Q: The target is the W2 domain of translation initiation factor eIF2B subunit epsilon from Schizosaccharomyces pombe: DFDEGDFNKEAQQSLERAFEENHQIDIAALELNTLRMAMNANYHEVRSAIVLALLRRIMHLDVSPKEALAKVMTRWGPLLAKLTFSHEEQVDNVLTLQKYCVRLSMTRHFLQLLGYFYQLEIAEENAIQEWYSDPRSSEGELAALRDAGGKQFVDWLNTAESESESE

The starting minibinder is: MKRISELPGLTKRDRKLLRMILGFIRKAKAAGLTPDEAIESATVFPEDLLETYISSGLLEQIYQ

The predicted pose of the binder on its target:
């Protein structure tokens, strides 16, 4: 069910070690970049491995799902942000999250994860809007997720400026 | 009256997420939920911002 390509397999091992040993974000990023260069991978593969590792950590942490999401994203989400360099990569991050949520049967968490992606600058507002309009976000099983959690978040983005506390 | 724009130490993204929480809580109150029930249903938002929403007094202010 997981991506078992050579790079992704090694990246999961590296990330699991970093998580267990509580490495600094800069060190975890350096470890992944070293592996990327050694295995001639690209940054999309690096970011995809991070998304998978975050979701796996959330799934296996021995606490409530809400607590796991908060702990993992707050501590380790910045690693993904650090390795995201462009608007196009931010759109790719949301698509990657969407695909892994479906693959791992974690669709119930997509809205919460999208909120963290926004908060942590893994995907800014314009990237989320572009993701929502991208035909790839509505392919096959992805459509239900875009139309539920995705639409909810986009609706919140579009209406948030009108929610004035001074009304 | 407490305003999201006046809360210190928040990024633009944090403030927008807080405005999303505000809108969500207004709807929960309109639906008859107590403050505790509204907060319980708002756990879809990042936890630190939900905590900020509560500790800043915004939740209490809406339910007055």
């Amino acid at each position: 069910d997981f991506d078992e390509g050579d790079f992704n397999k090694e990246a999961q091992q590296s990330l699991e070690r970093a998580f267990e040993e509580n490495h600094q974000i800069d060190i975890a990023a350096l470890e992944l970049n070293t592996l990327r260069m050694a295995m001639n991978a690209n940054y999309h593969e690096v970011r995809s491995a991070i998304v998978l590792a975050l979701l796996r950590r959330i799934m296996h942490l021995d606490v409530s799902p809400k607590e796991a999401l908060a702990k993992v994203m707050t501590r380790w989400g910045p690693l993904l942000a650090k390795l995201t360099f462009s608007h196009e990569e931010q759109v790719d991050n949301v698509l990657t999250l969407q695909k892994y949520c479906v693959r791992l049967s974690m669709t119930r968490h997509f809205l919460q994860l999208l909120g963290y992606f926004y908060q942590l600058e893994i995907a800014e507002e314009n990237a989320i809007q572009e993701w929502y309009s991208d035909p790839r976000s509505s392919e096959g099983e992805l459509a239900a997720l875009r139309d539920a959690g995705g639409k909810q978040f986009v609706d919140w983005l579009n209406t948030a400026e009108s929610e004035s506390e001074s009304e | 009256m407490k305003r999201i724009s006046e809360l210190p130490g928040l990024t633009k993204r944090d403030r927008k997420l807080l405005r999303m929480i505000l809108g969500f809580i207004r709807k929960a109150k309109a639906a008859g939920l107590t403050p505790d029930e509204a907060i319980e249903s708002a756990t879809v938002f990042p936890e630190d911002l939900l905590e900020t929403y509560i500790s800043s007094g915004l939740l209490e202010q809406i339910y007055q």

A: Every structure and binding outcome here is computed, not measured.

Q: What do the binder substitutions I4Y, R26L and P46Y do together? The backbone of loop residue I4 hydrogen-bonds to target E165, R26 in helix 1 forms salt bridges with target E163 and E167, and loop residue P46 rests on target Y116 and Q119.

A: The mutant is a far poorer predicted binder, so the start remains the working design. It cannot be placed reliably on the target, leaving no contacts to explain why.

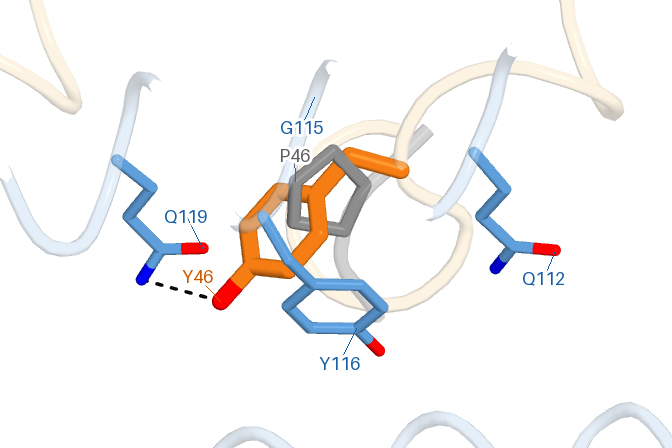
P46Y near target Q112, G115, Y116 and Q119, with the old side chain gray, the new one orange and target residues blue. Here and below, any dashes link polar atoms that lie close in one sampled model; the discussion ignores those that don't recur across predictions.

Q: What about E47L, in helix 3? E47 lies against target A70, and its backbone hydrogen-bonds to target Y116.

A: It outperforms the start in silico and becomes the working design. L47 keeps those contacts and also reaches target K66. Leucine may suit the nonpolar surface offered by alanine and the lysine's carbon chain.

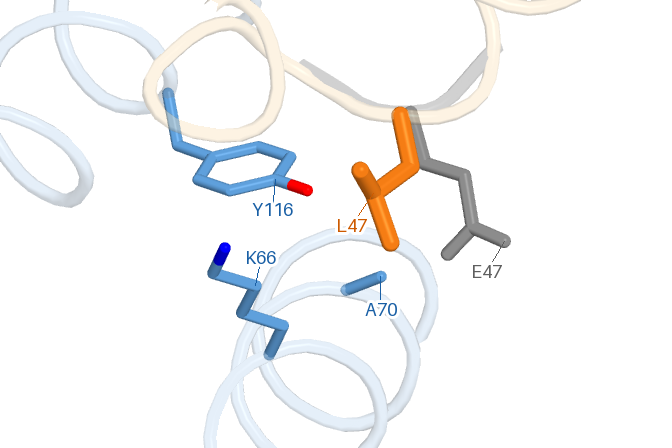
E47L beside target K66, A70 and Y116.

Q: And L22Q with F24E, in helix 1? L22 only grazes target E163, while F24 leans on target W156.

A: This is a better predicted binder, and both substitutions are kept. Q22 just brushes target E167, while E24 stays against W156 and adds a hydrogen bond, presumably to the indole NH. Binder E40 also gains a salt bridge to target K66. The tryptophan bond plausibly helps, but neither substitution is tested alone.

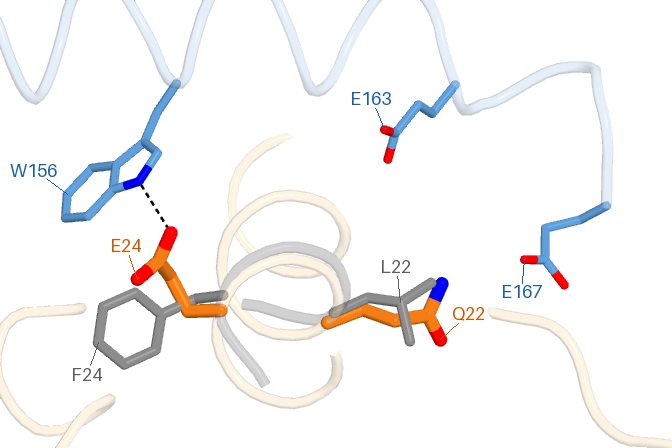
F24E and L22Q with target W156, E163 and E167.

Q: How does I4V fare? In the working design, I4 has no lasting contact with the target.

A: Predicted binding is about the same, so I4 stays. V4 scarcely reaches target E167, and new contacts there from binder M1 and Q22 seem to add little.

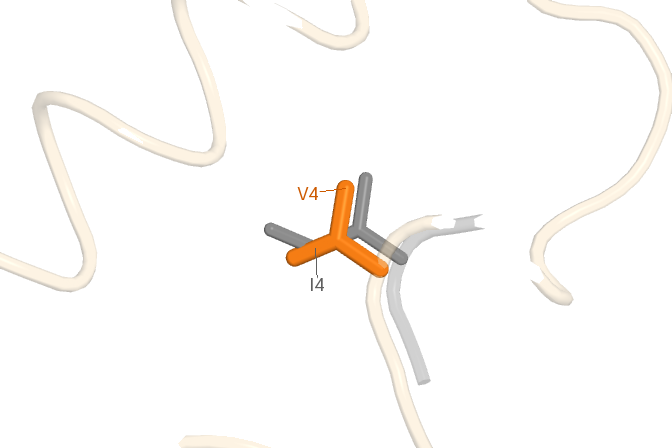
I4V, with no target residue near enough to draw.

Q: What if L47E restores the glutamate? L47 currently touches target A70 and keeps its backbone bond to target Y116.

A: The mutant performs comparably in silico, and the working design retains leucine. E47 makes the same contacts, while binder M1, R3 and S5 pick up the target's acidic tail. Leucine's earlier advantage may therefore depend on the surrounding sequence.

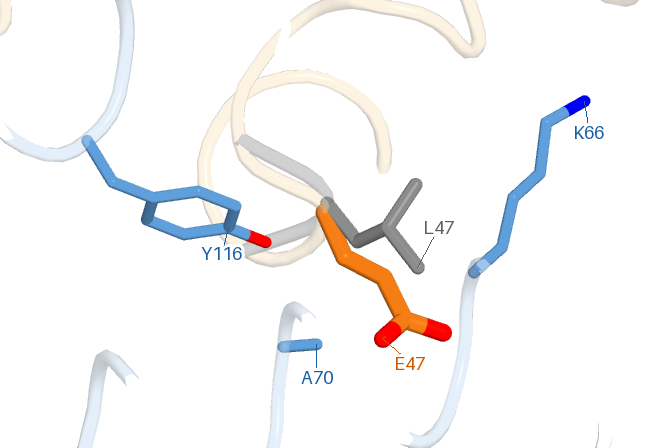
L47E beside target K66, A70 and Y116.

Q: What happens with E24F and L47P? E24 hydrogen-bonds to target W156, and L47 meets target A70 and Y116.

A: The pair underperforms badly in silico and is dropped. F24 still touches W156 and P47 still touches A70, but neither keeps its hydrogen bond. Phenylalanine has no polar acceptor and proline no backbone NH, so either could contribute. Binder E40 also loses its bridge to target K66.

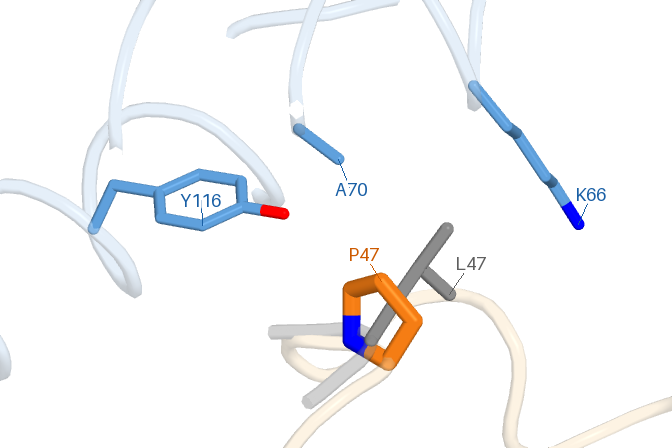
L47P beside target K66, A70 and Y116.

Q: What about M1S, R13P and T43E? M1 has no stable partner. R13, in helix 1, lies against target Y118 and forms a salt bridge with target E121, while T43, in helix 2, hydrogen-bonds to target K66.

A: They give a slightly better predicted binder, which becomes the working design. S1 remains unengaged, and P13 gives up the salt bridge but sits against target Y118, Q119 and E121. E43 forms a salt bridge with K66, replacing binder E40's, and a backbone hydrogen bond to target Q112. These gains may offset the lost bridges, though the credit cannot be divided.

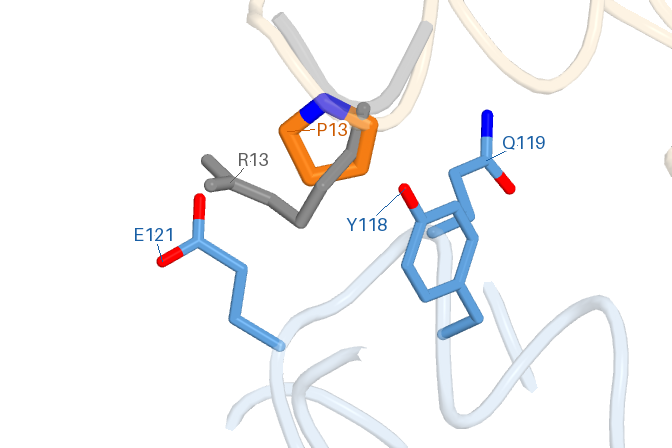
R13P with target Y118, Q119 and E121.

Q: And R19G with Q22D, in helix 1? R19 hydrogen-bonds to the backbone of target E161 and touches target E163; Q22 now has no persistent contact.

A: Little changes in predicted binding, and neither is adopted. G19 skims target A160, and D22 stays free. Binder K16 loses its salt bridge to target E125, but it and binder M20 gain contacts with A160, which may compensate.

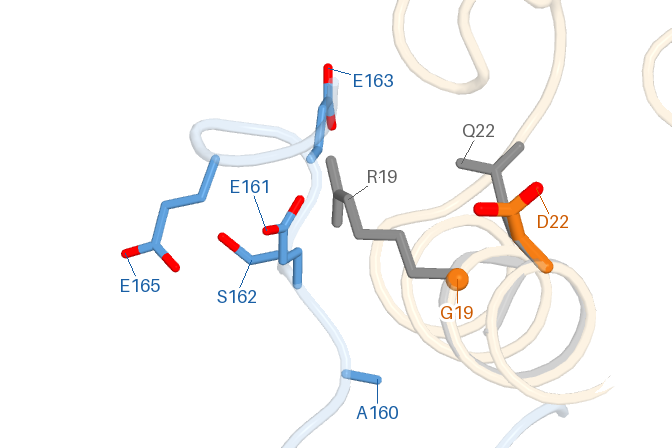
R19G and Q22D near target A160, E161, S162, E163 and E165.

Q: How about D14S and M20F, in the same helix? D14 hydrogen-bonds to target Q119, and M20 nestles against target F153, W156 and L157.

A: In silico it is roughly a tie, so the working design stands. S14 hardly reaches Q119, while F20 covers methionine's patch plus target A160. Binder K16 loses its hold on L157 and A160. The hydrophobic patch appears to accept another large nonpolar residue, although gains and losses could be cancelling.

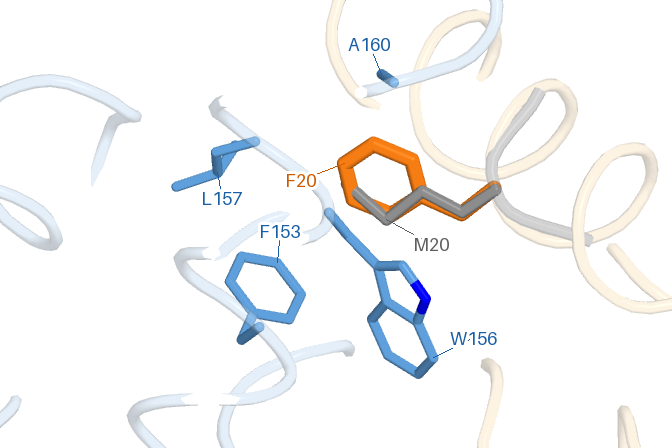
M20F with target F153, W156, L157 and A160.

Q: What do L17I and E43S do? L17, in helix 1, contacts target Y118, Q119 and F153, and E43 bonds to target K66 and Q112.

A: They make a much poorer predicted binder and are discarded. The binder shifts on the target, I17 trades F153 for target W156, and S43 holds no regular contact. Binder M20 loses F153 too. Removing the charge pair, putting a beta-branched residue in the helix, or both could be responsible.

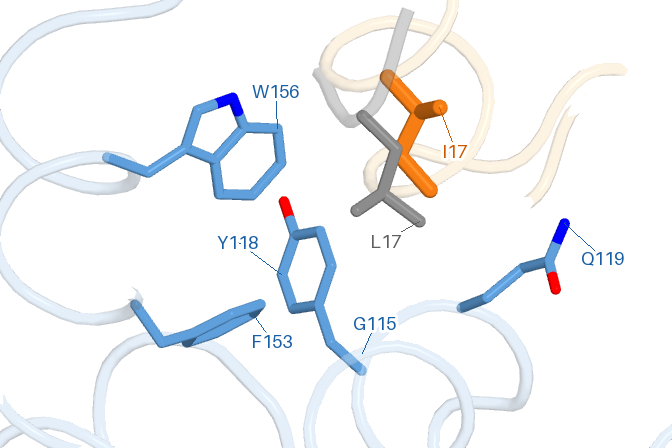
L17I among target G115, Y118, Q119, F153 and W156.

Q: And P13I, F45Y and D48H? P13 touches target Y118, Q119 and E121, loop residue F45 rests on target W156, and D48, in helix 3, hydrogen-bonds to Q119.

A: This mutant underperforms by a wide margin in silico and is set aside. In a shifted pose, I13 loses Q119, Y45 leaves W156 and makes a backbone bond to target Q112, and H48 touches Q119 without hydrogen-bonding. Disruption around Q119 and W156 is a likely cause, though no single substitution can be blamed.

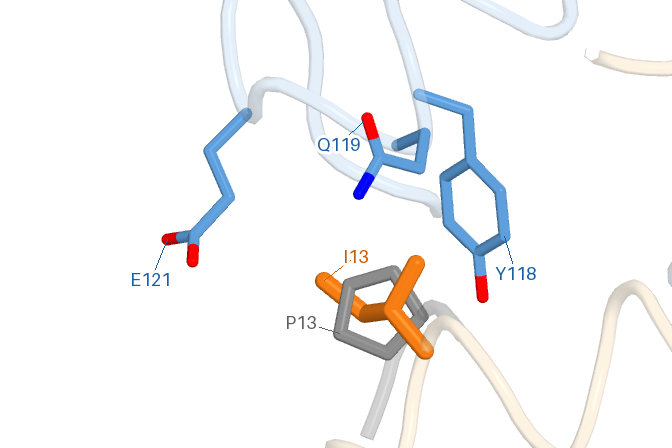
P13I with target Y118, Q119 and E121.

Q: What about R3V with L17S? Loop residue R3 has no settled contact, while L17 lies against target Y118, Q119 and F153.

A: Predicted binding holds about level, and neither is kept. V3 is unengaged and S17 only grazes Y118. Binder K16 gains a salt bridge to target E161 and binder P46 reaches target G115, perhaps making up the difference. Leucine at 17 thus seems dispensable in this setting.

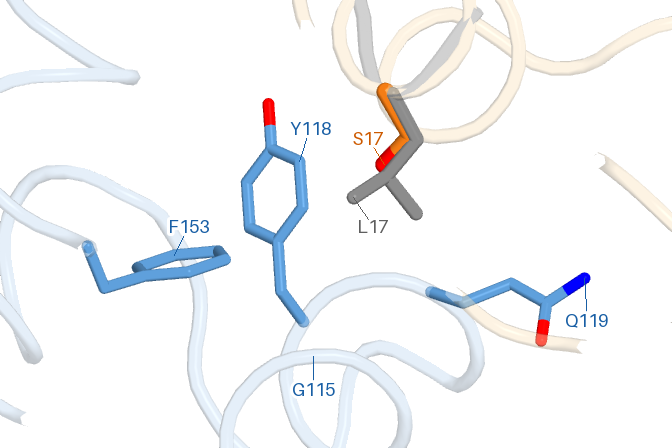
L17S among target G115, Y118, Q119 and F153.

Q: How do L17V, E24M and R26F fare? L17 has those same partners, E24 hydrogen-bonds to target W156, and R26 now lacks a consistent contact.

A: The result is a poorer predicted binder, so the working design is unchanged. V17 keeps only target Y118, M24 touches W156 without the hydrogen bond, and F26 finds no partner. Since serine is tolerated at 17, the lost tryptophan bond is a reasonable suspect, but valine's branching may also matter.

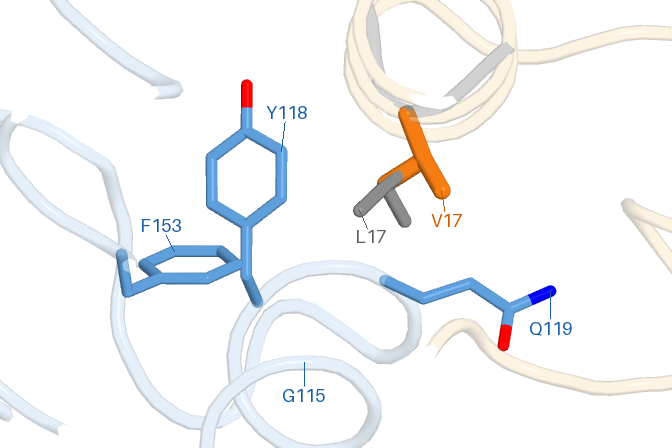
L17V among target G115, Y118, Q119 and F153.

Q: And D14T with P46F? D14 bonds to target Q119, and P46 sits on target Y116 and Q119.

A: In silico, the pair heavily underperforms and is rejected. T14 barely meets Q119, F46 lies on target G115 instead of proline's partners, and binder E43 loses its packing against target K66 and its bond to target Q112. Because the D14S mutant tolerates losing the Q119 bond, the bulky ring at 46 seems the likelier cause. That fits the P46Y mutant, though neither isolates the position.

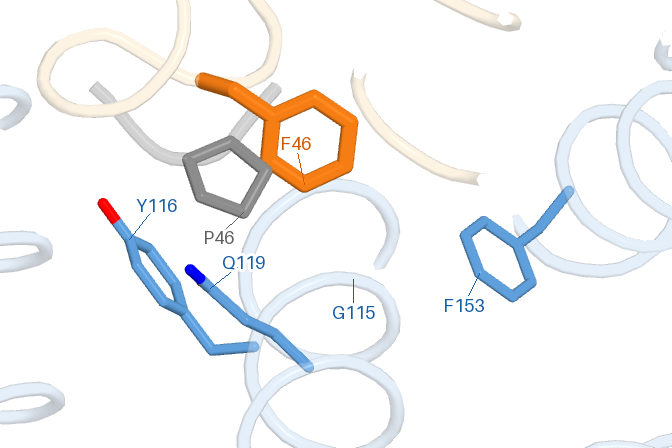
P46F near target G115, Y116, Q119 and F153.

Q: What does R19M do alone? R19 bonds to the backbone of target E161 and rests against target E163.

A: It roughly matches the working design in silico and is not carried forward. M19 lies along target E161, S162 and E163 without that bond. As with the glycine mutant, this suggests arginine is not needed here.

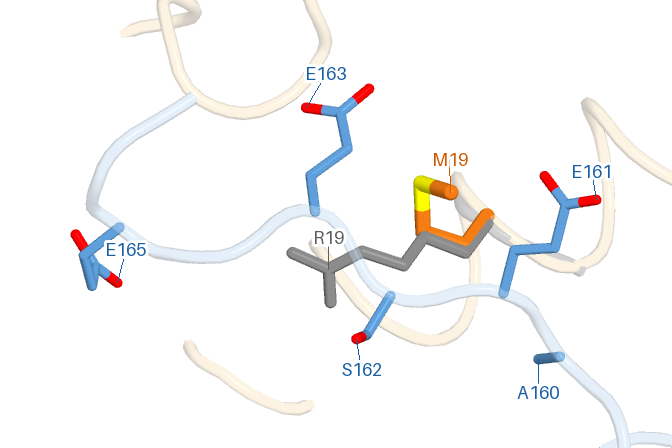
R19M near target A160, E161, S162, E163 and E165.

Q: Which design comes out best overall?

A: The working design carrying M1S, R13P, L22Q, F24E, T43E and E47L. It is a far better predicted binder than the start, with a confidently modelled interface.

Its sequence is: SKRISELPGLTKPDRKLLRMIQGEIRKAKAAGLTPDEAIESAEVFPLDLLETYISSGLLEQIYQ

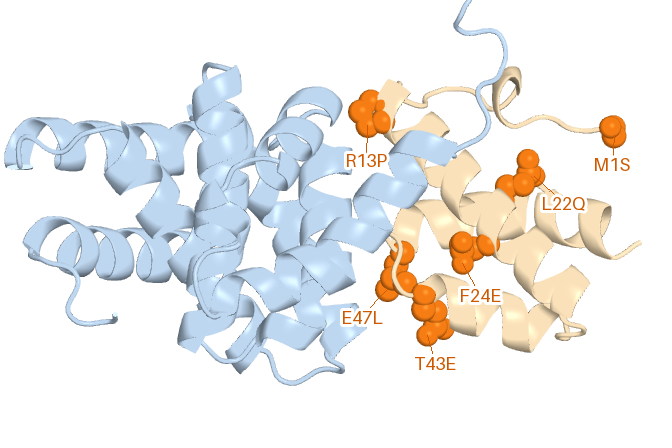
The final complex, with the target pale blue, the binder pale orange and side chains that differ from the start as orange spheres.

Q: So what does this target want from a binder?

A: The predictions favor nonpolar cover for its aromatic surface, edged by polar bonds. On the binder, that means a large hydrophobic residue at 20 against target F153, W156 and L157, with V44 and F45 also on the tryptophan. Compact prolines at 13 and 46 suit target Y118 and Y116, respectively. Glutamates are favored at 24, for target W156, and at 43, for target K66, while binder D48 hydrogen-bonds to target Q119. Position 47 appears to need a backbone able to bond to target Y116, which leucine and glutamate both supply.

Binder positions 4, 19 and 22 look permissive, and extra contacts with the target's acidic tail bring little predicted benefit. The predictions disfavor mutants with aromatics at 46, proline at 47, beta-branched residues at 17, or no polar bond from 24, 43 or 48, although each of those warnings rests on substitutions made in combination.